Student: What is the target, and where does the binder sit on it?

Tutor: It is SarZ, a helix-turn-helix transcriptional regulator from Bacteroidales. The site is mostly helical, with hydrophobic side chains bordered by polar and charged ones.

Student: The target sequence is MDEKCKKLGNPNDDIGYLIWRVTKYWQRGKHKLLDEFGLTTAQLELLGAICHMSSHNIEATQIALSQETEIDPMTTSTVLRNLQKKGLISRRESTTDTRARIVELTDDGSELFAKAITKVKEGQDLLFENIDKEQLKQQLQLLLQEMDRLTKINNNN

The starting minibinder is MDLSGISDADMEEAKRLAYIIATGPDDDPEVIEARRELKAIADNGGIKTNLLIQYISYAVFRLVH

In silico complex, binder last:
Amino acid sequence: MDEKCKKLGNPNDDIGYLIWRVTKYWQRGKHKLLDEFGLTTAQLELLGAICHMSSHNIEATQIALSQETEIDPMTTSTVLRNLQKKGLISRRESTTDTRARIVELTDDGSELFAKAITKVKEGQDLLFENIDKEQLKQQLQLLLQEMDRLTKINNNN
Amino acid sequence: MDLSGISDADMEEAKRLAYIIATGPDDDPEVIEARRELKAIADNGGIKTNLLIQYISYAVFRLVH
Repeated sequence: MDEKCKKLGNPNDDIGYLIWRVTKYWQRGKHKLLDEFGLTTAQLELLGAICHMSSHNIEATQIALSQETEIDPMTTSTVLRNLQKKGLISRRESTTDTRARIVELTDDGSELFAKAITKVKEGQDLLFENIDKEQLKQQLQLLLQEMDRLTKINNNN
Repeated sequence: MDLSGISDADMEEAKRLAYIIATGPDDDPEVIEARRELKAIADNGGIKTNLLIQYISYAVFRLVH
């Protein structure tokens, strides 16, 4: 039990506070795990997108990576330059468009990504070890459905 | 990337080997052997080892993204 919550009343009964607190812990835990590998969340997302395109024979251009990750083009460019400086990616010319460069993981990049994502997966598995994951998922899905329904009633259509 | 040259059994073994590589120290004899075995699976399937690792890693990424 959080002693701070007891002193200020009991905000643990407030669902809004719980959602806020859980989200903060989730984000902080992921950032901490990635720090052990020298990676930011944006770096991990871009490495994952490169893996996706490589494994599906899709050309990983900077534009395609920006679109897949929904990271803006400027940030995408900066993160890719940092990844290349670290030796985690390389670029080659497209065989169909000599003005396009295709981003690929180096061997070091593939191994670092594999290690990082495995650690993230293990952290999530440990987090949910003592939680009724199916019940939680069902309630979160219901909440999302209600939020979508209320958004459509508020005429955001 | 064409994975049709890798049987279901070889893919399950590749996933096991990739986990050993990702979680163990690089100088561990078990990791070194796992790299050799994974390369053999990739070579037999006609795919670069690095790309097989990327395919397996992306599958894990989808589970946590």

How do they meet?

Tutor: The binder's third helix lies across target residues Gly48, Cys51, Phe113 and Ile117, while its first helix meets Lys115, Thr118 and Glu122. All structures and binding outcomes here are computational predictions, and none has been measured.

Student: Each mutant is compared with the best design so far, the incumbent. What does A22Q/H65K do?

Tutor: It is predicted to be harmful. Binder Gln22 adds contact with target Ala114, but Lys65 loses the hydrogen bond that histidine makes to target Glu45 and only grazes it. Either edit could be responsible.

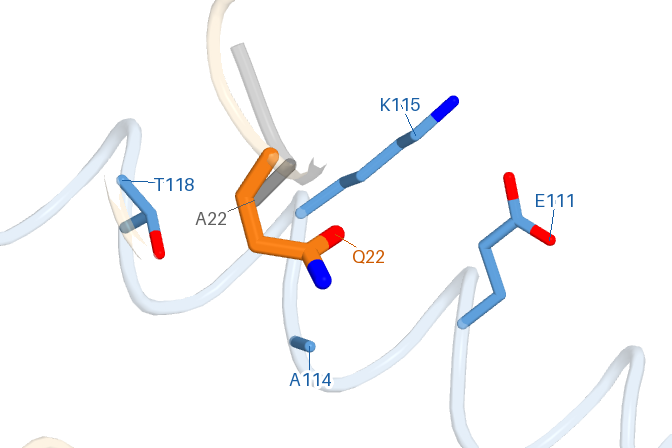
A22Q is shown with target Glu111, Ala114, Lys115 and Thr118, with the old side chain gray, the new one orange and target residues blue. Dashes in these pictures mark polar contacts in a single prediction; the description keeps to bonds found in a majority of the models.

Student: What about S57D?

Tutor: Predicted affinity decreases sharply. Binder Ser57 sits against target Phe113 and Ala114, and with aspartate the binder has no reliable placement. Burying a charge against that nonpolar surface is probably costly.

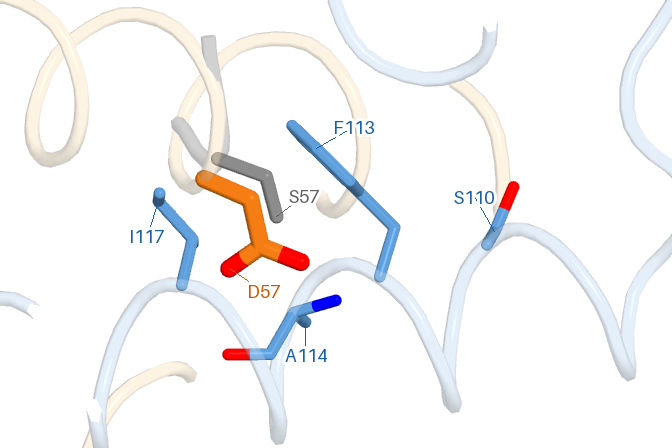
S57D is laid onto the earlier design's pose, beside target Ser110, Phe113, Ala114 and Ile117.

Student: And I53Y/Q54F?

Tutor: Computed binding goes far down, and the pose becomes uncertain. Binder Ile53 only skims the target, but Gln54 lies against target Cys51, Leu105 and Ser110 and hydrogen-bonds to Ser54. Phenylalanine cannot make that bond, though crowding by either new ring might also matter.

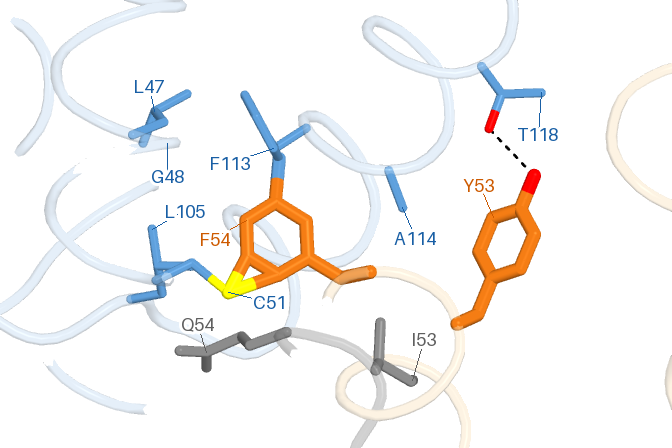
Q54F and I53Y are shown with target Leu47, Gly48, Cys51, Leu105, Phe113, Ala114 and Thr118.

Student: How does V64L fare?

Tutor: It is predicted to diminish binding. Leucine meets the same target residues as valine: Ile117, Val120, Lys121 and Gln124. Meanwhile binder Leu63 loses touch with Lys121, so the extra bulk may displace this end of the helix.

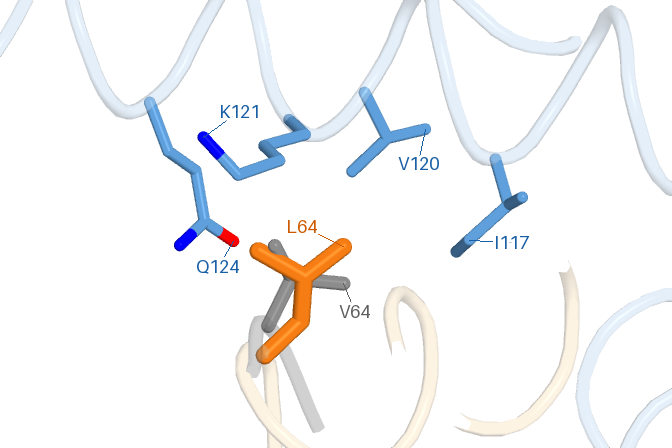
V64L is shown with target Ile117, Val120, Lys121 and Gln124.

Student: And the pair Q54V/V64L?

Tutor: This mutant is predicted to be very harmful. Leu64 behaves as before, while binder Val54 reaches only target Cys51, giving up Leu105, Ser110 and the hydrogen bond to Ser54. Since V64L alone costs less, the additional loss points to glutamine's reach and polar tip.

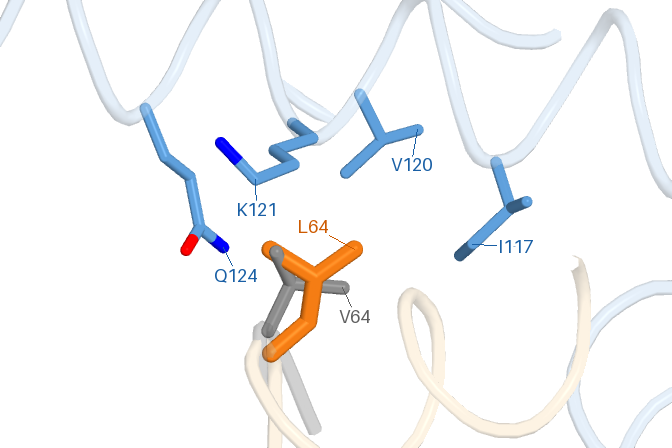
V64L in this double mutant is shown with target Ile117, Val120, Lys121 and Gln124.

Student: What happens with V64M?

Tutor: Predicted affinity decreases. Methionine keeps valine's partners, and binder Leu63 again parts from target Lys121. Flexibility does not rescue a longer side chain, which suggests that compact valine already fills the space.

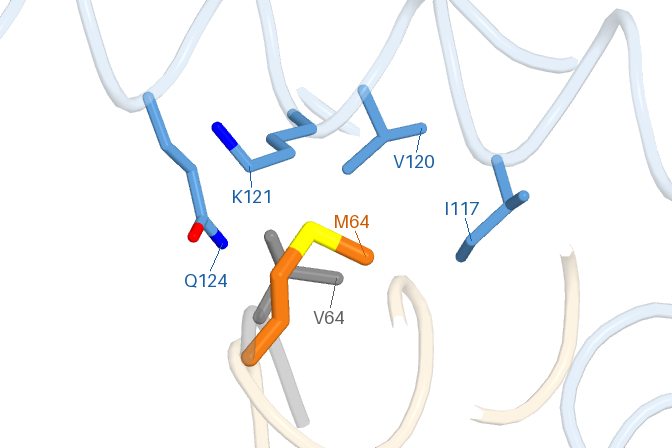
V64M is shown with target Ile117, Val120, Lys121 and Gln124.

Student: What comes of F61W/L63E?

Tutor: It is predicted to boost binding and becomes the incumbent. Binder Trp61 retains phenylalanine's contacts with target Gly48, Phe113 and Ile117 and extends to Leu44 and Glu45. Glycine's lack of a side chain plausibly leaves room for the larger ring. Binder Glu63 forms a salt bridge with target Lys121, which leucine merely rests against. Both look useful, but this mutant cannot divide the credit.

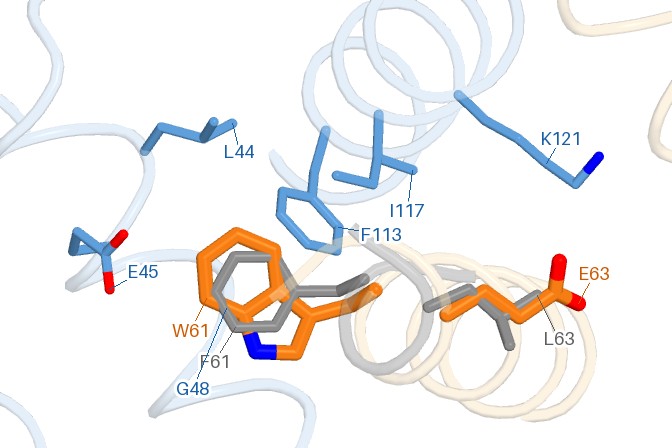
F61W and L63E are shown with target Leu44, Glu45, Gly48, Phe113, Ile117 and Lys121.

Student: What does I53F do on that background?

Tutor: It is predicted to be harmless, with no clear gain, so the incumbent stays. The ring settles against target Ser110, Glu111 and Ala114, which isoleucine hardly reaches. Other contacts disappear, including binder Met1's backbone hydrogen bond to target Asn57, so gains and losses may cancel.

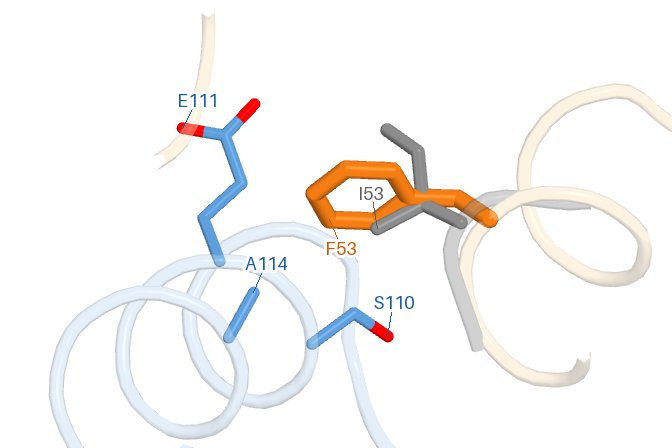
I53F is shown with target Ser110, Glu111 and Ala114.

Student: How about Y19K/V60A?

Tutor: Computed binding goes down steeply. Binder Tyr19 covers target Thr118 and hydrogen-bonds to Glu122, whereas lysine only brushes Glu122 despite its opposite charge. Binder Ala60 largely gives up valine's hold on target Ile117 and Lys121. Both edits strip away packing, and either could dominate.

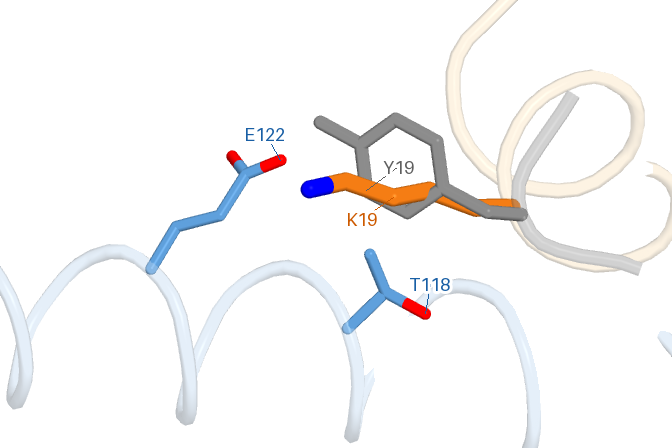
Y19K is shown with target Thr118 and Glu122.

Student: And D27S?

Tutor: Predicted affinity is essentially unchanged, and the edit is not kept. Binder position 27 lies in a loop, where neither aspartate nor serine makes lasting contact with the target.

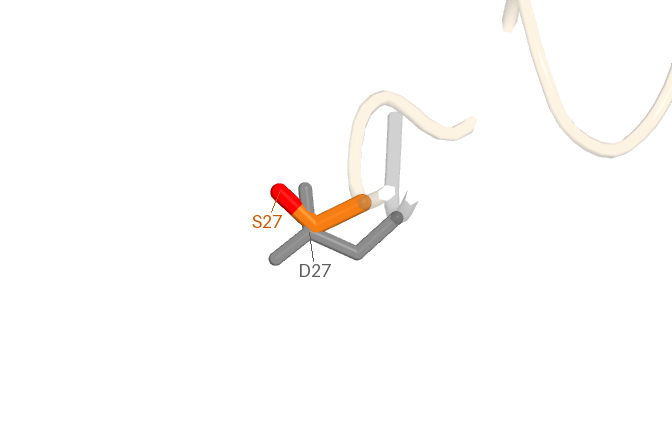
D27S is shown with no target residue close enough to be drawn.

Student: What is the effect of E63F?

Tutor: It is predicted to diminish binding greatly. The salt bridge to target Lys121 vanishes, and phenylalanine just grazes Gln124. Binder Asn50 and Ser57 also lose contacts with target Asp107 and Ala114. This single edit suggests that an acid suits the spot far better than an aromatic ring.

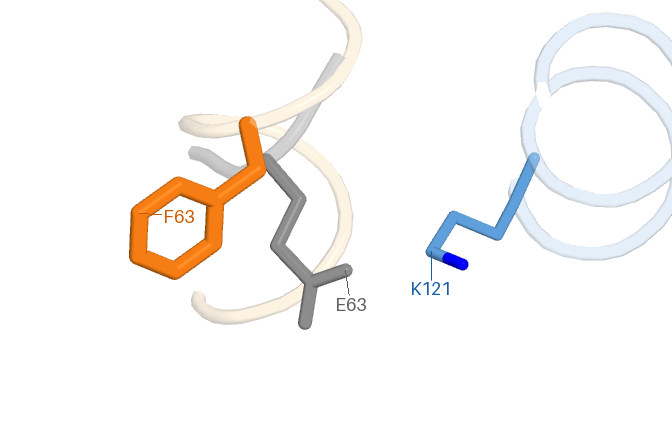
E63F is shown with target Lys121.

Student: What about M1T/Q54F?

Tutor: Predicted affinity decreases markedly. Binder Thr1 loses methionine's contact with target Ser55 and the backbone hydrogen bond to Asn57. Binder Phe54 still meets target Cys51 and Leu105 but cannot hydrogen-bond to Ser54 or Ser110. That fits the other replacements of Gln54, although M1T may share the blame.

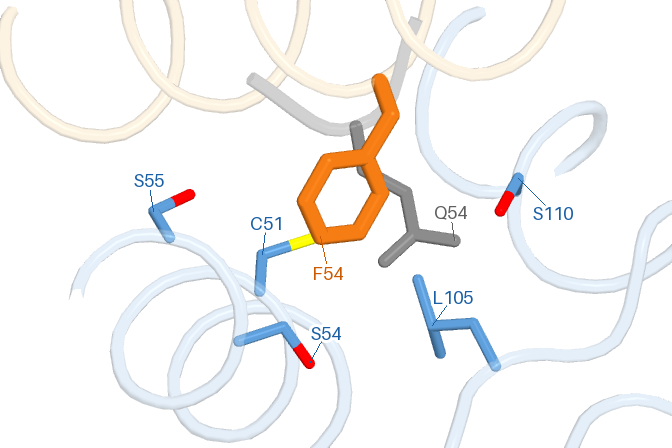
Q54F is shown with target Cys51, Ser54, Ser55, Leu105 and Ser110.

Student: How does Y58A turn out?

Tutor: Computed binding goes up, making this mutant the incumbent. Binder Tyr58 touches target Cys51, His52, Ser55 and His56, while alanine keeps only Cys51. The contacts do not explain the gain. Perhaps the ring is crowded there, or alanine's preference for helices helps.

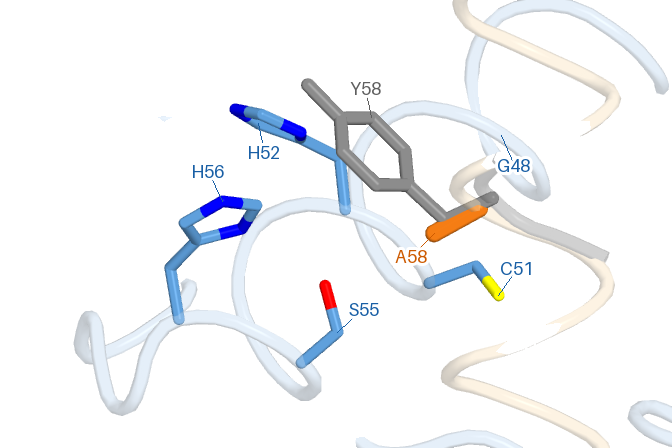
Y58A is shown with target Gly48, Cys51, His52, Ser55 and His56.

Student: And A58Y/W61Y?

Tutor: The pair is predicted to be harmful. Binder Tyr58 regains target His52 and His56, while Tyr61 lacks tryptophan's reach to Leu44 and Glu45. Undoing Y58A could account for the decline by itself, so the cost of W61Y is uncertain.

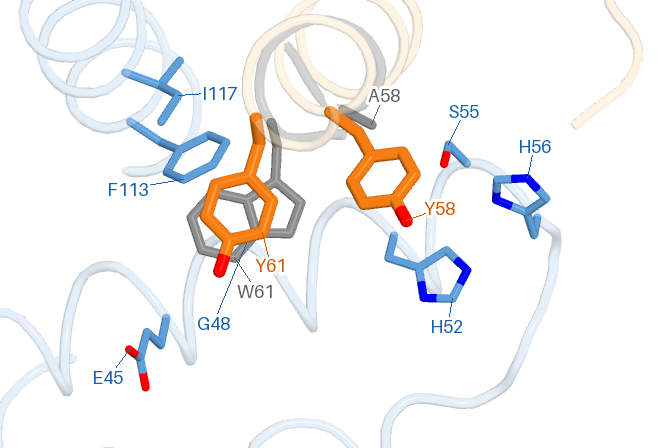
W61Y and A58Y are shown with target Glu45, Gly48, His52, Ser55, His56, Phe113 and Ile117.

Student: What does I53Q/H65R give?

Tutor: Computed binding stays about level, and the incumbent stands. Binder Gln53 remains marginal, while Arg65 trades histidine's faint contact with target Glu45 for a salt bridge and a hydrogen bond to the backbone at Glu68. Binder Met1 loses its bond to target Asn57, and binder Ala22 leaves Lys115, possibly offsetting the new bridge.

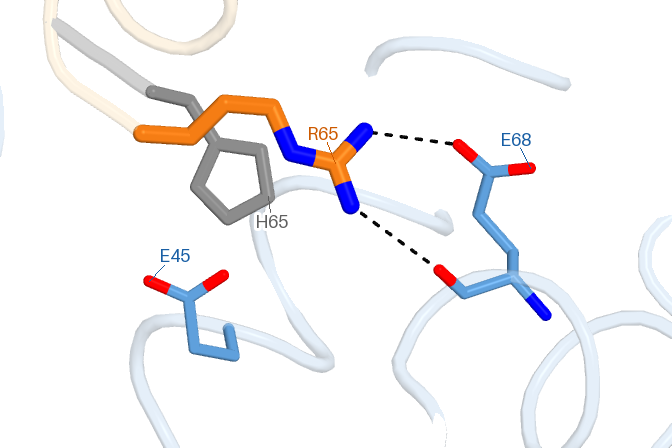
H65R is shown with target Glu45 and Glu68.

Student: How about A18L/D27S?

Tutor: It is predicted to be helpful and takes over as the incumbent. Binder Leu18 reaches target Ala114, adding a hydrophobic contact that the shorter alanine lacks, though binder Asn50 and Gln54 lose some contact with target Ser110. Ser27 still has no steady partner, and D27S alone is neutral on an earlier incumbent, so A18L is the likely cause.

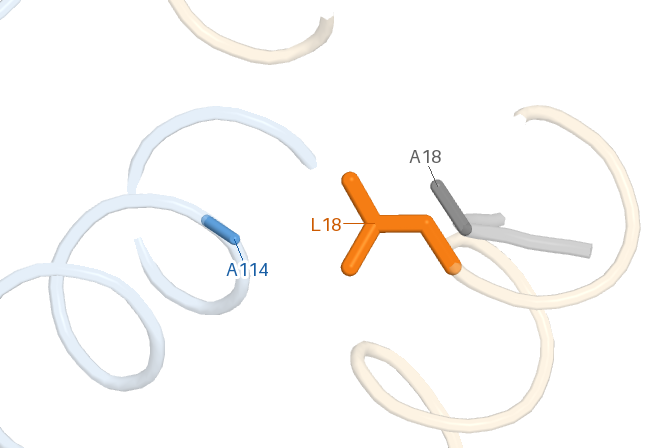
A18L is shown with target Ala114.

Student: And N50H/S57A?

Tutor: It is predicted to be harmless but no improvement, so it is set aside. Binder His50 preserves asparagine's hydrogen bond to target Asp107. Binder Ala57 stays against target Phe113 and adds Ala114, suggesting that serine's hydroxyl is dispensable.

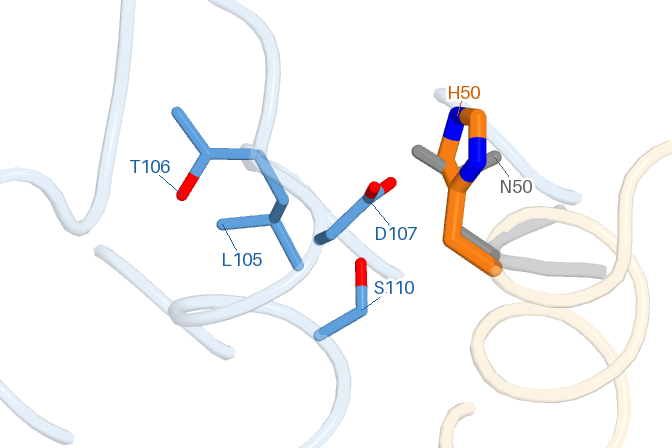
N50H is shown with target Leu105, Thr106, Asp107 and Ser110.

Student: Which design is best overall?

Tutor: The one carrying A18L/D27S/Y58A/F61W/L63E. Its predicted affinity is far above the starting design's, and its interface is modelled with confidence.

Its sequence is MDLSGISDADMEEAKRLLYIIATGPDSDPEVIEARRELKAIADNGGIKTNLLIQYISAAVWREVH

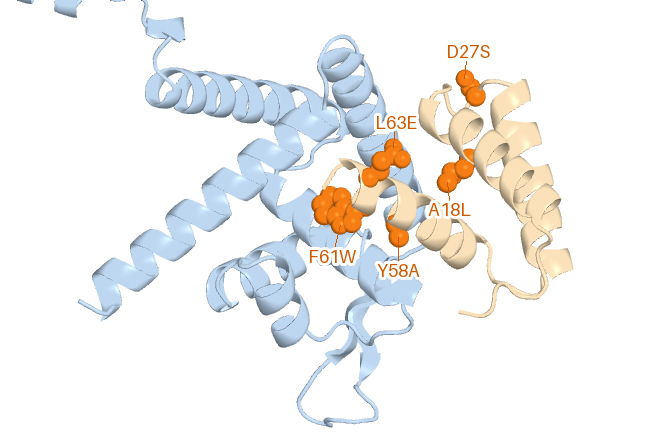
The whole final complex is shown with the target pale blue, the binder pale orange and the side chains that differ from the start as orange spheres.

Student: So what does this target want from a binder?

Tutor: The predictions favor a third helix with side chains sized to their spaces. That means a large aromatic at binder position 61, tryptophan in the best design, over target Gly48, Phe113 and Ile117, with valines at 60 and 64 beside Ile117 and Lys121. They favor a small, uncharged residue at 57 against Phe113, and alanine over tyrosine at 58 by Cys51.

Around that core, they favor binder Gln54 bonding to the target's serines and Glu63 pairing with Lys121. On the first helix, Leu18 appears to help by reaching target Ala114, and Tyr19 by Thr118 and Glu122 seems worth keeping, though it is never changed alone. Binder positions 27, 50, 53 and 65 look more tolerant.

The changes to avoid are aspartate at 57, nonpolar replacements for Gln54, phenylalanine at 63 and longer side chains at 64. Extra contacts alone do not ensure better predicted binding.